The surface this nanobody covers is a patchwork of helix, strand and loop on a CAP domain-containing protein from Rhodobacterales. Nothing here is measured in a lab: every structure is computed, and every outcome is a prediction.

The target sequence: MRLTKSIVALALGSAILAGCNNTGSAPGPEEVRASVSVAPRAELVAAAIVNAQRKRMGLAELEYAPQVSGIARLFASEVSNQTSLSHQSASGAGPGDRLAAGGVQACTFAENIARGQTSPEDVVQSWMASPPHRANILNSRATQYGLGYDPEGQAWVLLLVKPC

The starting nanobody: QVQLVETGGGLVQAGGSLRLSCAASGNILNLSFMGWFRQAPGKQRELVAAITRAGRTNYADSVKGRFTISRDNTKGSVYLQMNSLKPEDTAVYYCAASKEIGEGQWEAYWGRGTQVTVSS

Both chains are numbered sequentially, without an antibody numbering scheme. The binder's CDR3 runs along the target strand from Cys107 to Glu111, its CDR1 meets a helix around target Asp97, and its CDR2 reaches loops at target Ser25 and Ser91. Each variant is built on, and compared with, the best design so far.

What does p.Leu29Ser do in CDR1, where the leucine has no steady contact with the target? Predicted binding is about the same, and the leucine stays. Serine makes no lasting contact either, which probably explains the indifference.

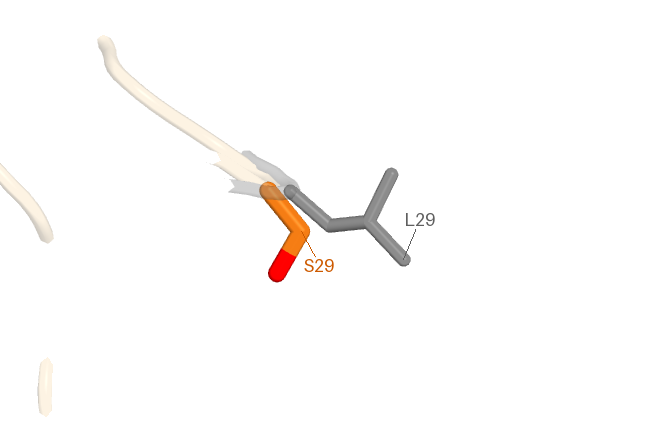
The p.Leu29Ser site, with the old side chain gray and the new one orange; target residues, blue in these close-ups, are too distant to appear here. Throughout, dashed lines are the polar contacts of just the one model drawn; the text goes by what most predictions agree on, which may be fewer bonds.

How about p.Gly104Pro in CDR3, where the glycine's backbone hydrogen-bonds to Asn136 and the backbone of Glu111 on the target? The predicted loss is large, and the binder can no longer be placed with confidence. Proline lacks an amide hydrogen and restricts the backbone, so it probably disrupts this pairing.

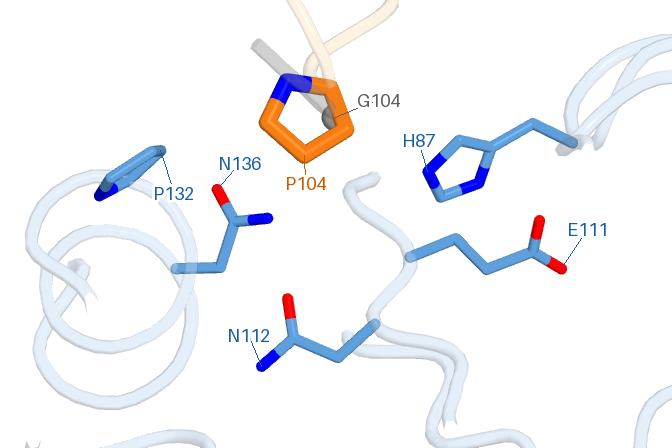
The p.Gly104Pro site with target His87, Glu111, Pro132 and Asn136.

What happens with p.Ala108Ser, whose CDR3 alanine rests against target Cys107 and pairs with its backbone? A large predicted gain follows, and the replacement is carried forward. Serine keeps those contacts and adds a hydrogen bond to the backbone of target Ala106, plausibly securing the loop with little extra bulk. Contacts shift elsewhere too: binder Thr52 settles against target Ala93 and Asp97, while binder Phe37 leaves target Ala100.

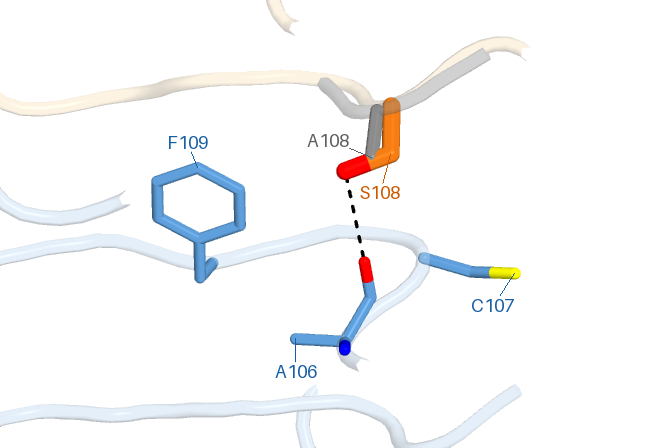
The p.Ala108Ser site with target Ala106, Cys107 and Phe109.

Where does p.Arg56Thr lead, given that this CDR2 arginine leans on target Ser91? Predicted binding is stronger, so threonine is kept. It hydrogen-bonds to the backbone of target Ser91 and nestles against target Ser25. A short polar side chain may fit between these loops better than a long, flexible one.

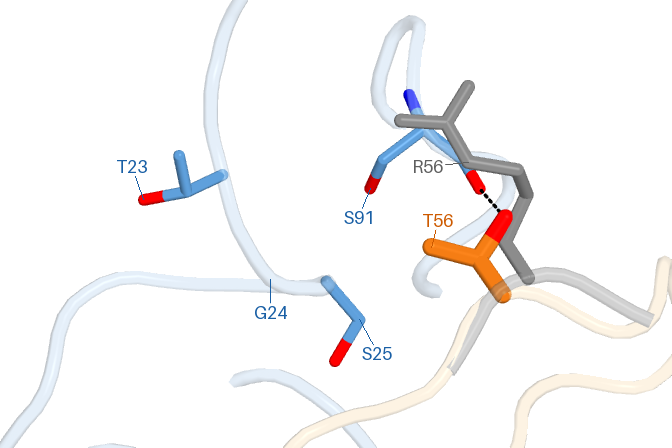
The p.Arg56Thr site with target Thr23, Gly24, Ser25 and Ser91.

What comes of p.Gln105Leu in CDR3, where the glutamine only grazes target Phe109, Ala110 and Asn136? The prediction hardly moves, and glutamine remains. Leucine also brushes target Thr108 and Asn139, while binder Trp106 loses its hydrogen bond to target Thr108. Neither side chain seems to engage firmly.

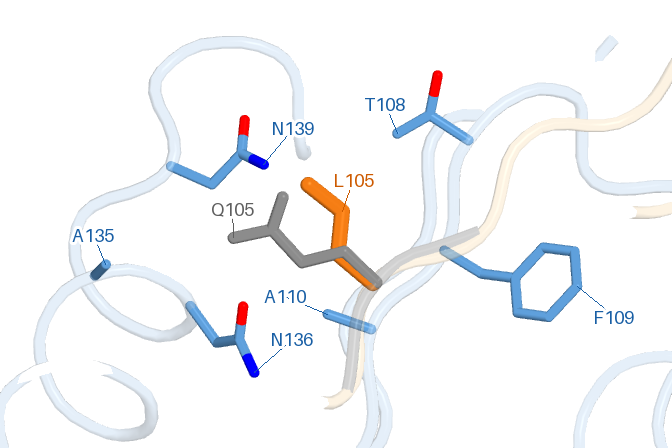
The p.Gln105Leu site with target Thr108, Phe109, Ala110, Asn136 and Asn139.

How does p.Thr52Val/p.Trp106Leu/p.Ser108Tyr fare? In CDR2, Thr52 lies against target Gly92, Ala93 and Asp97. In CDR3, Trp106 sits against target His87, Pro95 and Phe109 and bonds to the strand, while Ser108 bonds to target Ala106 and Cys107. Predicted binding is far weaker, with no reliable placement. Removing the broad tryptophan ring, crowding position 108 or losing the threonine hydroxyl could each contribute, but their effects cannot be separated.

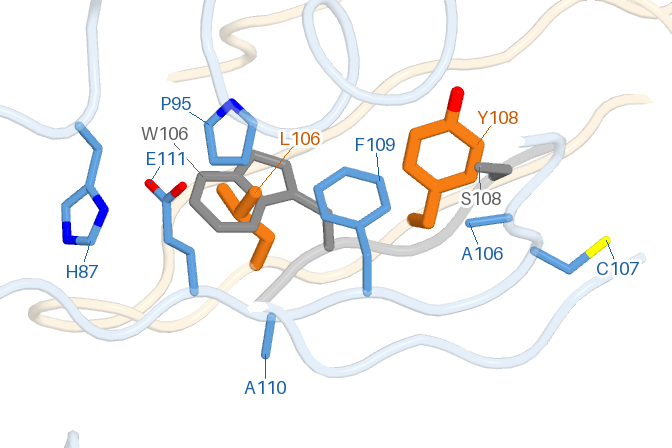
The p.Trp106Leu/p.Ser108Tyr sites with target His87, Pro95, Ala106, Cys107 and Phe109.

What about p.Glu107Trp, where the CDR3 glutamate forms a salt bridge with target Arg141 and a hydrogen bond with target Thr108? This brings a large predicted loss and leaves the binder's position uncertain. Tryptophan cannot supply the negative charge, and its bulk may be hard to accommodate.

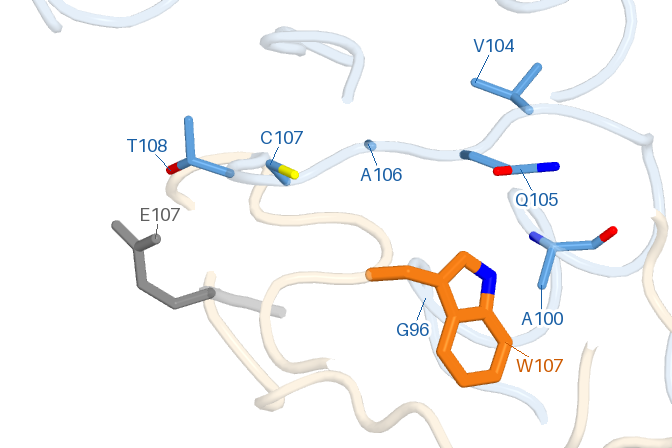
The p.Glu107Trp variant overlaid on the earlier pose, with target Ala100, Gln105, Cys107 and Thr108.

What is the effect of p.Thr52Phe/p.Asn58Ser/p.Ser98Arg? Thr52 meets target Gly92, Ala93 and Asp97; Asn58, also in CDR2, skims target Ser25, Ala26 and Ala101; and Ser98 in CDR3 touches target Phe109. Predicted binding falls sharply, and no trustworthy arrangement emerges. Crowding by phenylalanine or arginine is plausible, though no single replacement can be blamed.

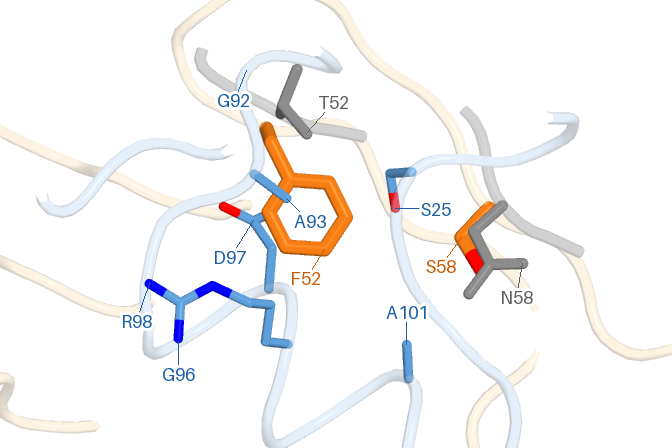
The p.Thr52Phe/p.Asn58Ser sites overlaid on the earlier pose, with target Ser25, Gly92, Ala93, Asp97 and Ala101.

Does p.Thr57Ala matter, at a CDR2 threonine in light contact with target Gly24 and Ser25? Predicted binding holds level, and threonine stays. Alanine still grazes target Ser25, suggesting that the larger side chain adds little.

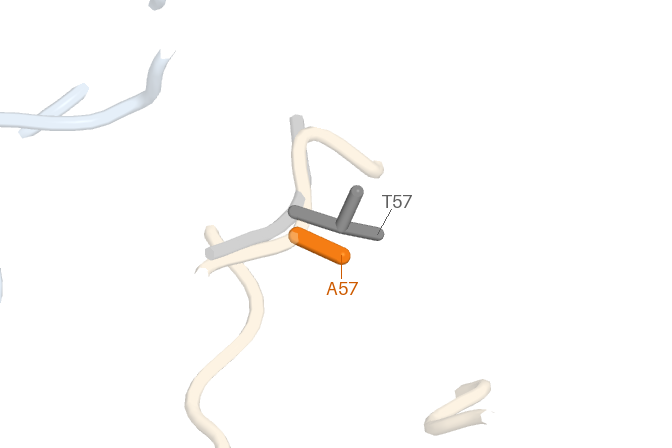
The p.Thr57Ala site, with no target residue near enough to draw.

What does p.Thr52Pro do on its own, where threonine fits against target Gly92, Ala93 and Asp97? The result is a predicted loss. Of those partners proline retains only Gly92, and binder Thr56 now bonds to target Ser91 through its backbone instead. The ring probably matches this surface less well than threonine does.

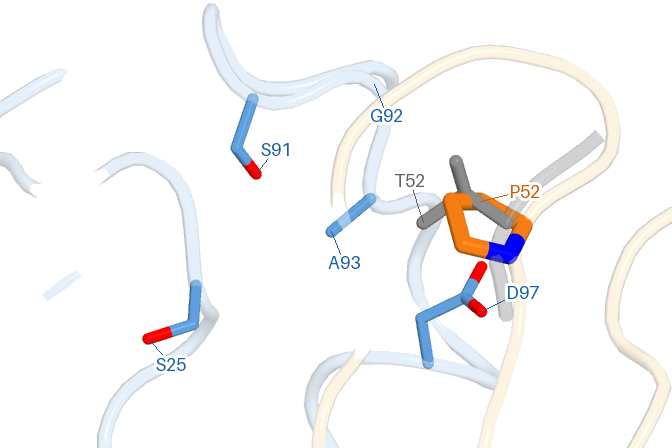
The p.Thr52Pro site with target Ser91, Gly92, Ala93 and Asp97.

And p.Ile101Asp, at a CDR3 isoleucine that just reaches target Arg141? Predicted binding is much weaker. Aspartate makes no steady contact with the target, despite the nearby positive charge. So faint a lost contact does not explain a drop this large.

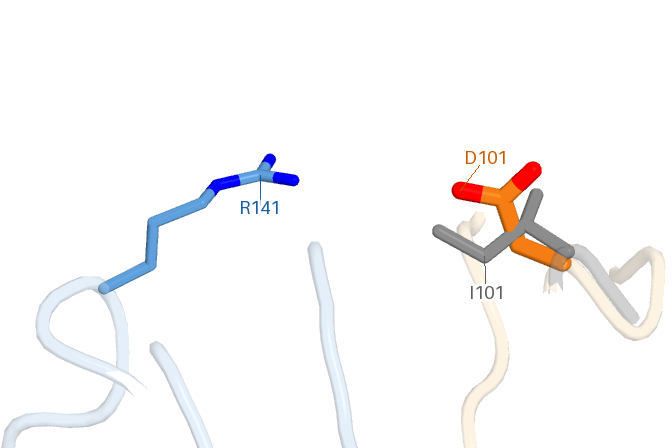
The p.Ile101Asp site with target Arg141.

How does p.Ala54Val/p.Lys99Ala/p.Gln105Leu turn out? Neither Ala54 in CDR2 nor Lys99 in CDR3 has a steady target contact, and Gln105 skims target Phe109, Ala110 and Asn136. There is a predicted gain, and all three replacements are carried forward. Val54 lightly touches target Gln88, Ser91 and Gly92, Ala99 has no steady partner, and Leu105 behaves as before, again with the loss of the bond from binder Trp106 to target Thr108. Since leucine alone was neutral, the benefit probably involves the other replacements or the combination.

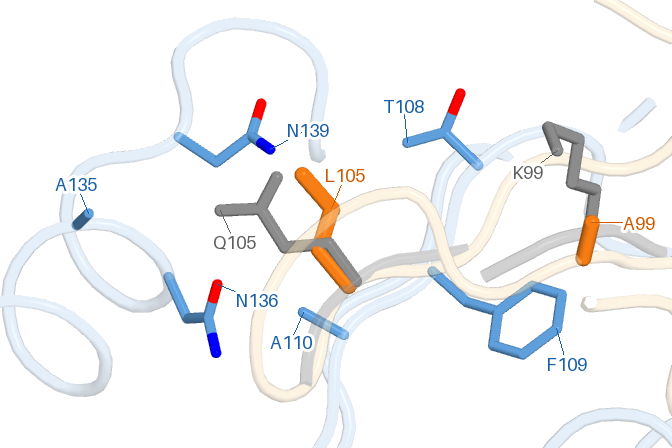
The p.Gln105Leu/p.Lys99Ala sites with target Thr108, Phe109, Ala110, Asn136 and Asn139.

What follows from p.Asn58Leu, now that this asparagine hydrogen-bonds to target Asn21? Predicted binding is essentially unchanged, so asparagine is retained. Leucine rests on target Ala101 instead, perhaps trading a polar contact for a nonpolar one of similar worth.

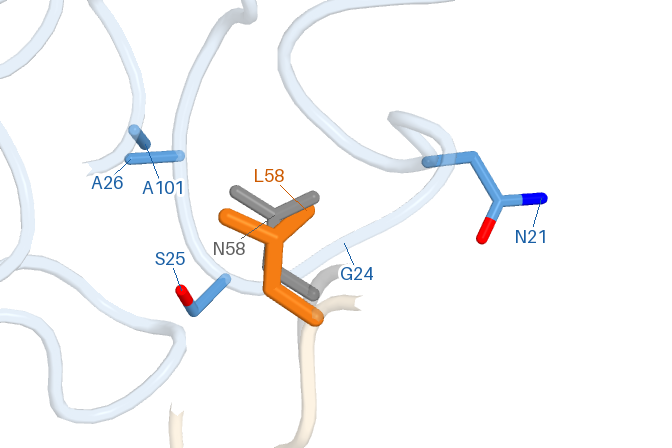
The p.Asn58Leu site with target Asn21, Ser25, Ala26 and Ala101.

How does p.Glu107Ser affect things, with the glutamate still bonded to target Thr108 and Arg141? Predicted binding weakens. Serine only brushes target Cys107 and Thr108, and is presumably too short, as well as uncharged, to stand in for glutamate.

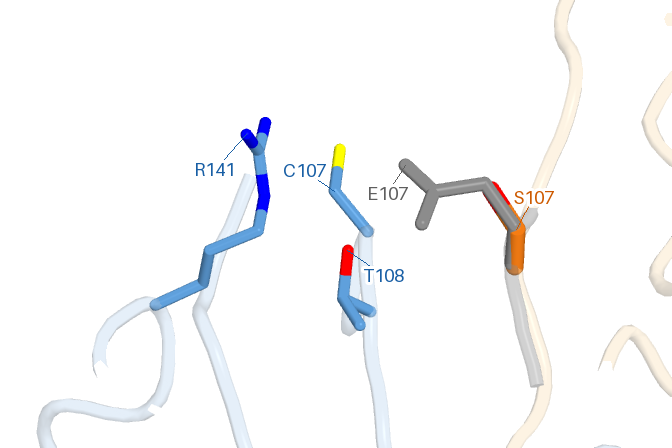
The p.Glu107Ser site with target Cys107, Thr108 and Arg141.

What of p.Glu107Leu, at that same partner of target Thr108 and Arg141? Here the predicted loss is large. Leucine lies against target Thr108 but forms neither the hydrogen bond nor the salt bridge. Small, aliphatic and aromatic replacements all lose ground, which points to the missing carboxylate as the shared cause.

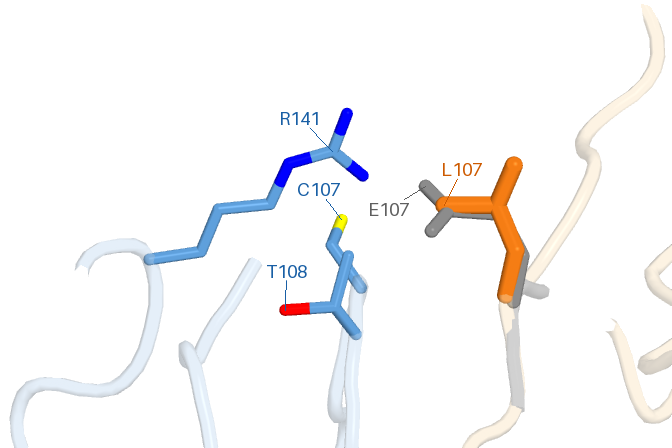
The p.Glu107Leu site with target Cys107, Thr108 and Arg141.

What does p.Phe33His do in CDR1, where the ring covers target Gly96, Asp97 and Ala100? Predicted binding drops steeply. Histidine keeps the first two partners but loses Ala100, and binder Thr56 parts from target Ser25. The small residues of this helix seem to suit a larger, less polar ring.

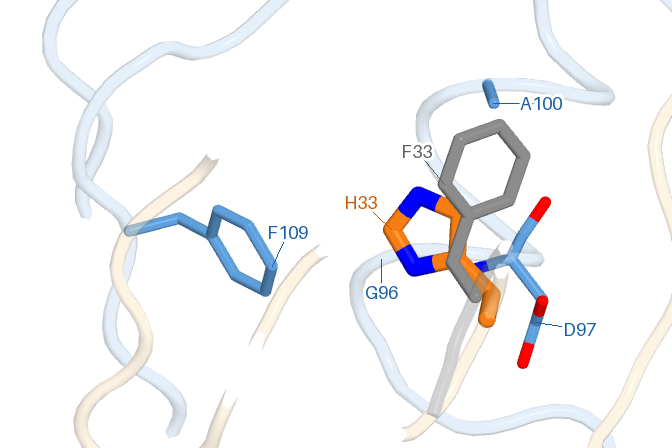
The p.Phe33His site with target Gly96, Asp97, Ala100 and Phe109.

How does p.Thr52Ile play out, at the threonine that meets target Gly92, Ala93 and Asp97? It gives a large predicted loss. Isoleucine misses target Ala93, binder Phe33 loses target Gly96, and binder Thr56 loses its hydrogen bond to target Ser91. Every replacement tried here removes the hydroxyl, so polarity may matter alongside shape.

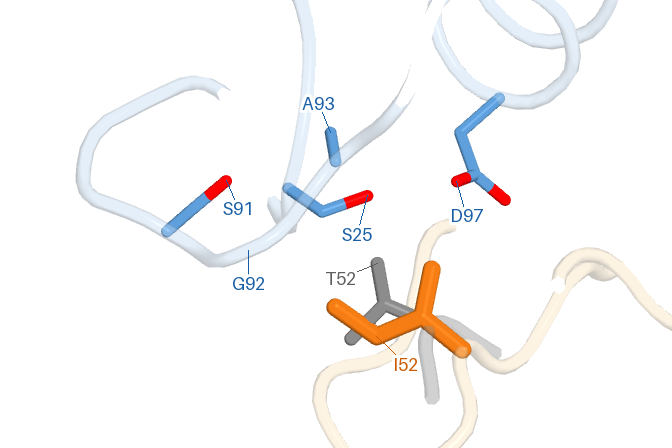
The p.Thr52Ile site with target Ser91, Gly92, Ala93 and Asp97.

The best design overall carries p.Ala54Val/p.Arg56Thr/p.Lys99Ala/p.Gln105Leu/p.Ala108Ser. Its predicted binding is far stronger than the starting design's, and its interface is modelled with confidence.

Its sequence: QVQLVETGGGLVQAGGSLRLSCAASGNILNLSFMGWFRQAPGKQRELVAAITRVGTTNYADSVKGRFTISRDNTKGSVYLQMNSLKPEDTAVYYCAASAEIGEGLWESYWGRGTQVTVSS

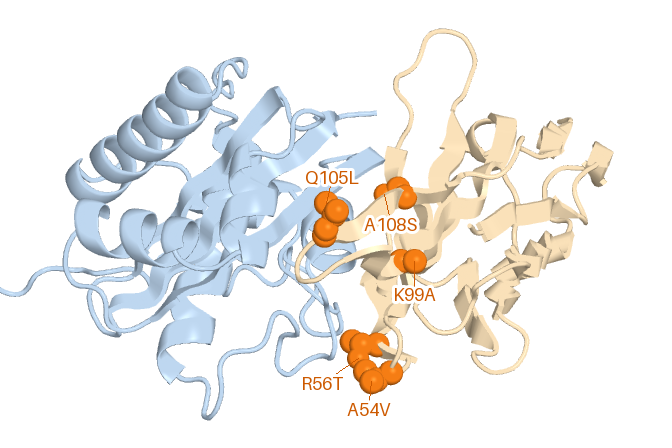
The final complex, with the target pale blue, the binder pale orange and the side chains that differ from the start as orange spheres.

For this target, the predictions favor a CDR3 that pairs with the exposed strand. That means glycine at binder position 104, glutamate at 107 to meet target Arg141, and serine at 108 to reach the backbone of target Ala106. Binder Trp106 lies against target His87, Pro95 and Phe109 and looks worth keeping, though it is never replaced alone. Beyond CDR3, the predictions favor phenylalanine at binder position 33 against the helix, and short, polar threonines at 52 and 56 beside the target's loops.

Binder positions 29, 57, 58 and 105 tolerate the replacements tried, while the gain that comes with Val54 and Ala99 cannot be assigned to either. The predictions argue against proline at 104, aspartate for Ile101, histidine at 33, proline or isoleucine at 52, and giving up the negative charge at 107.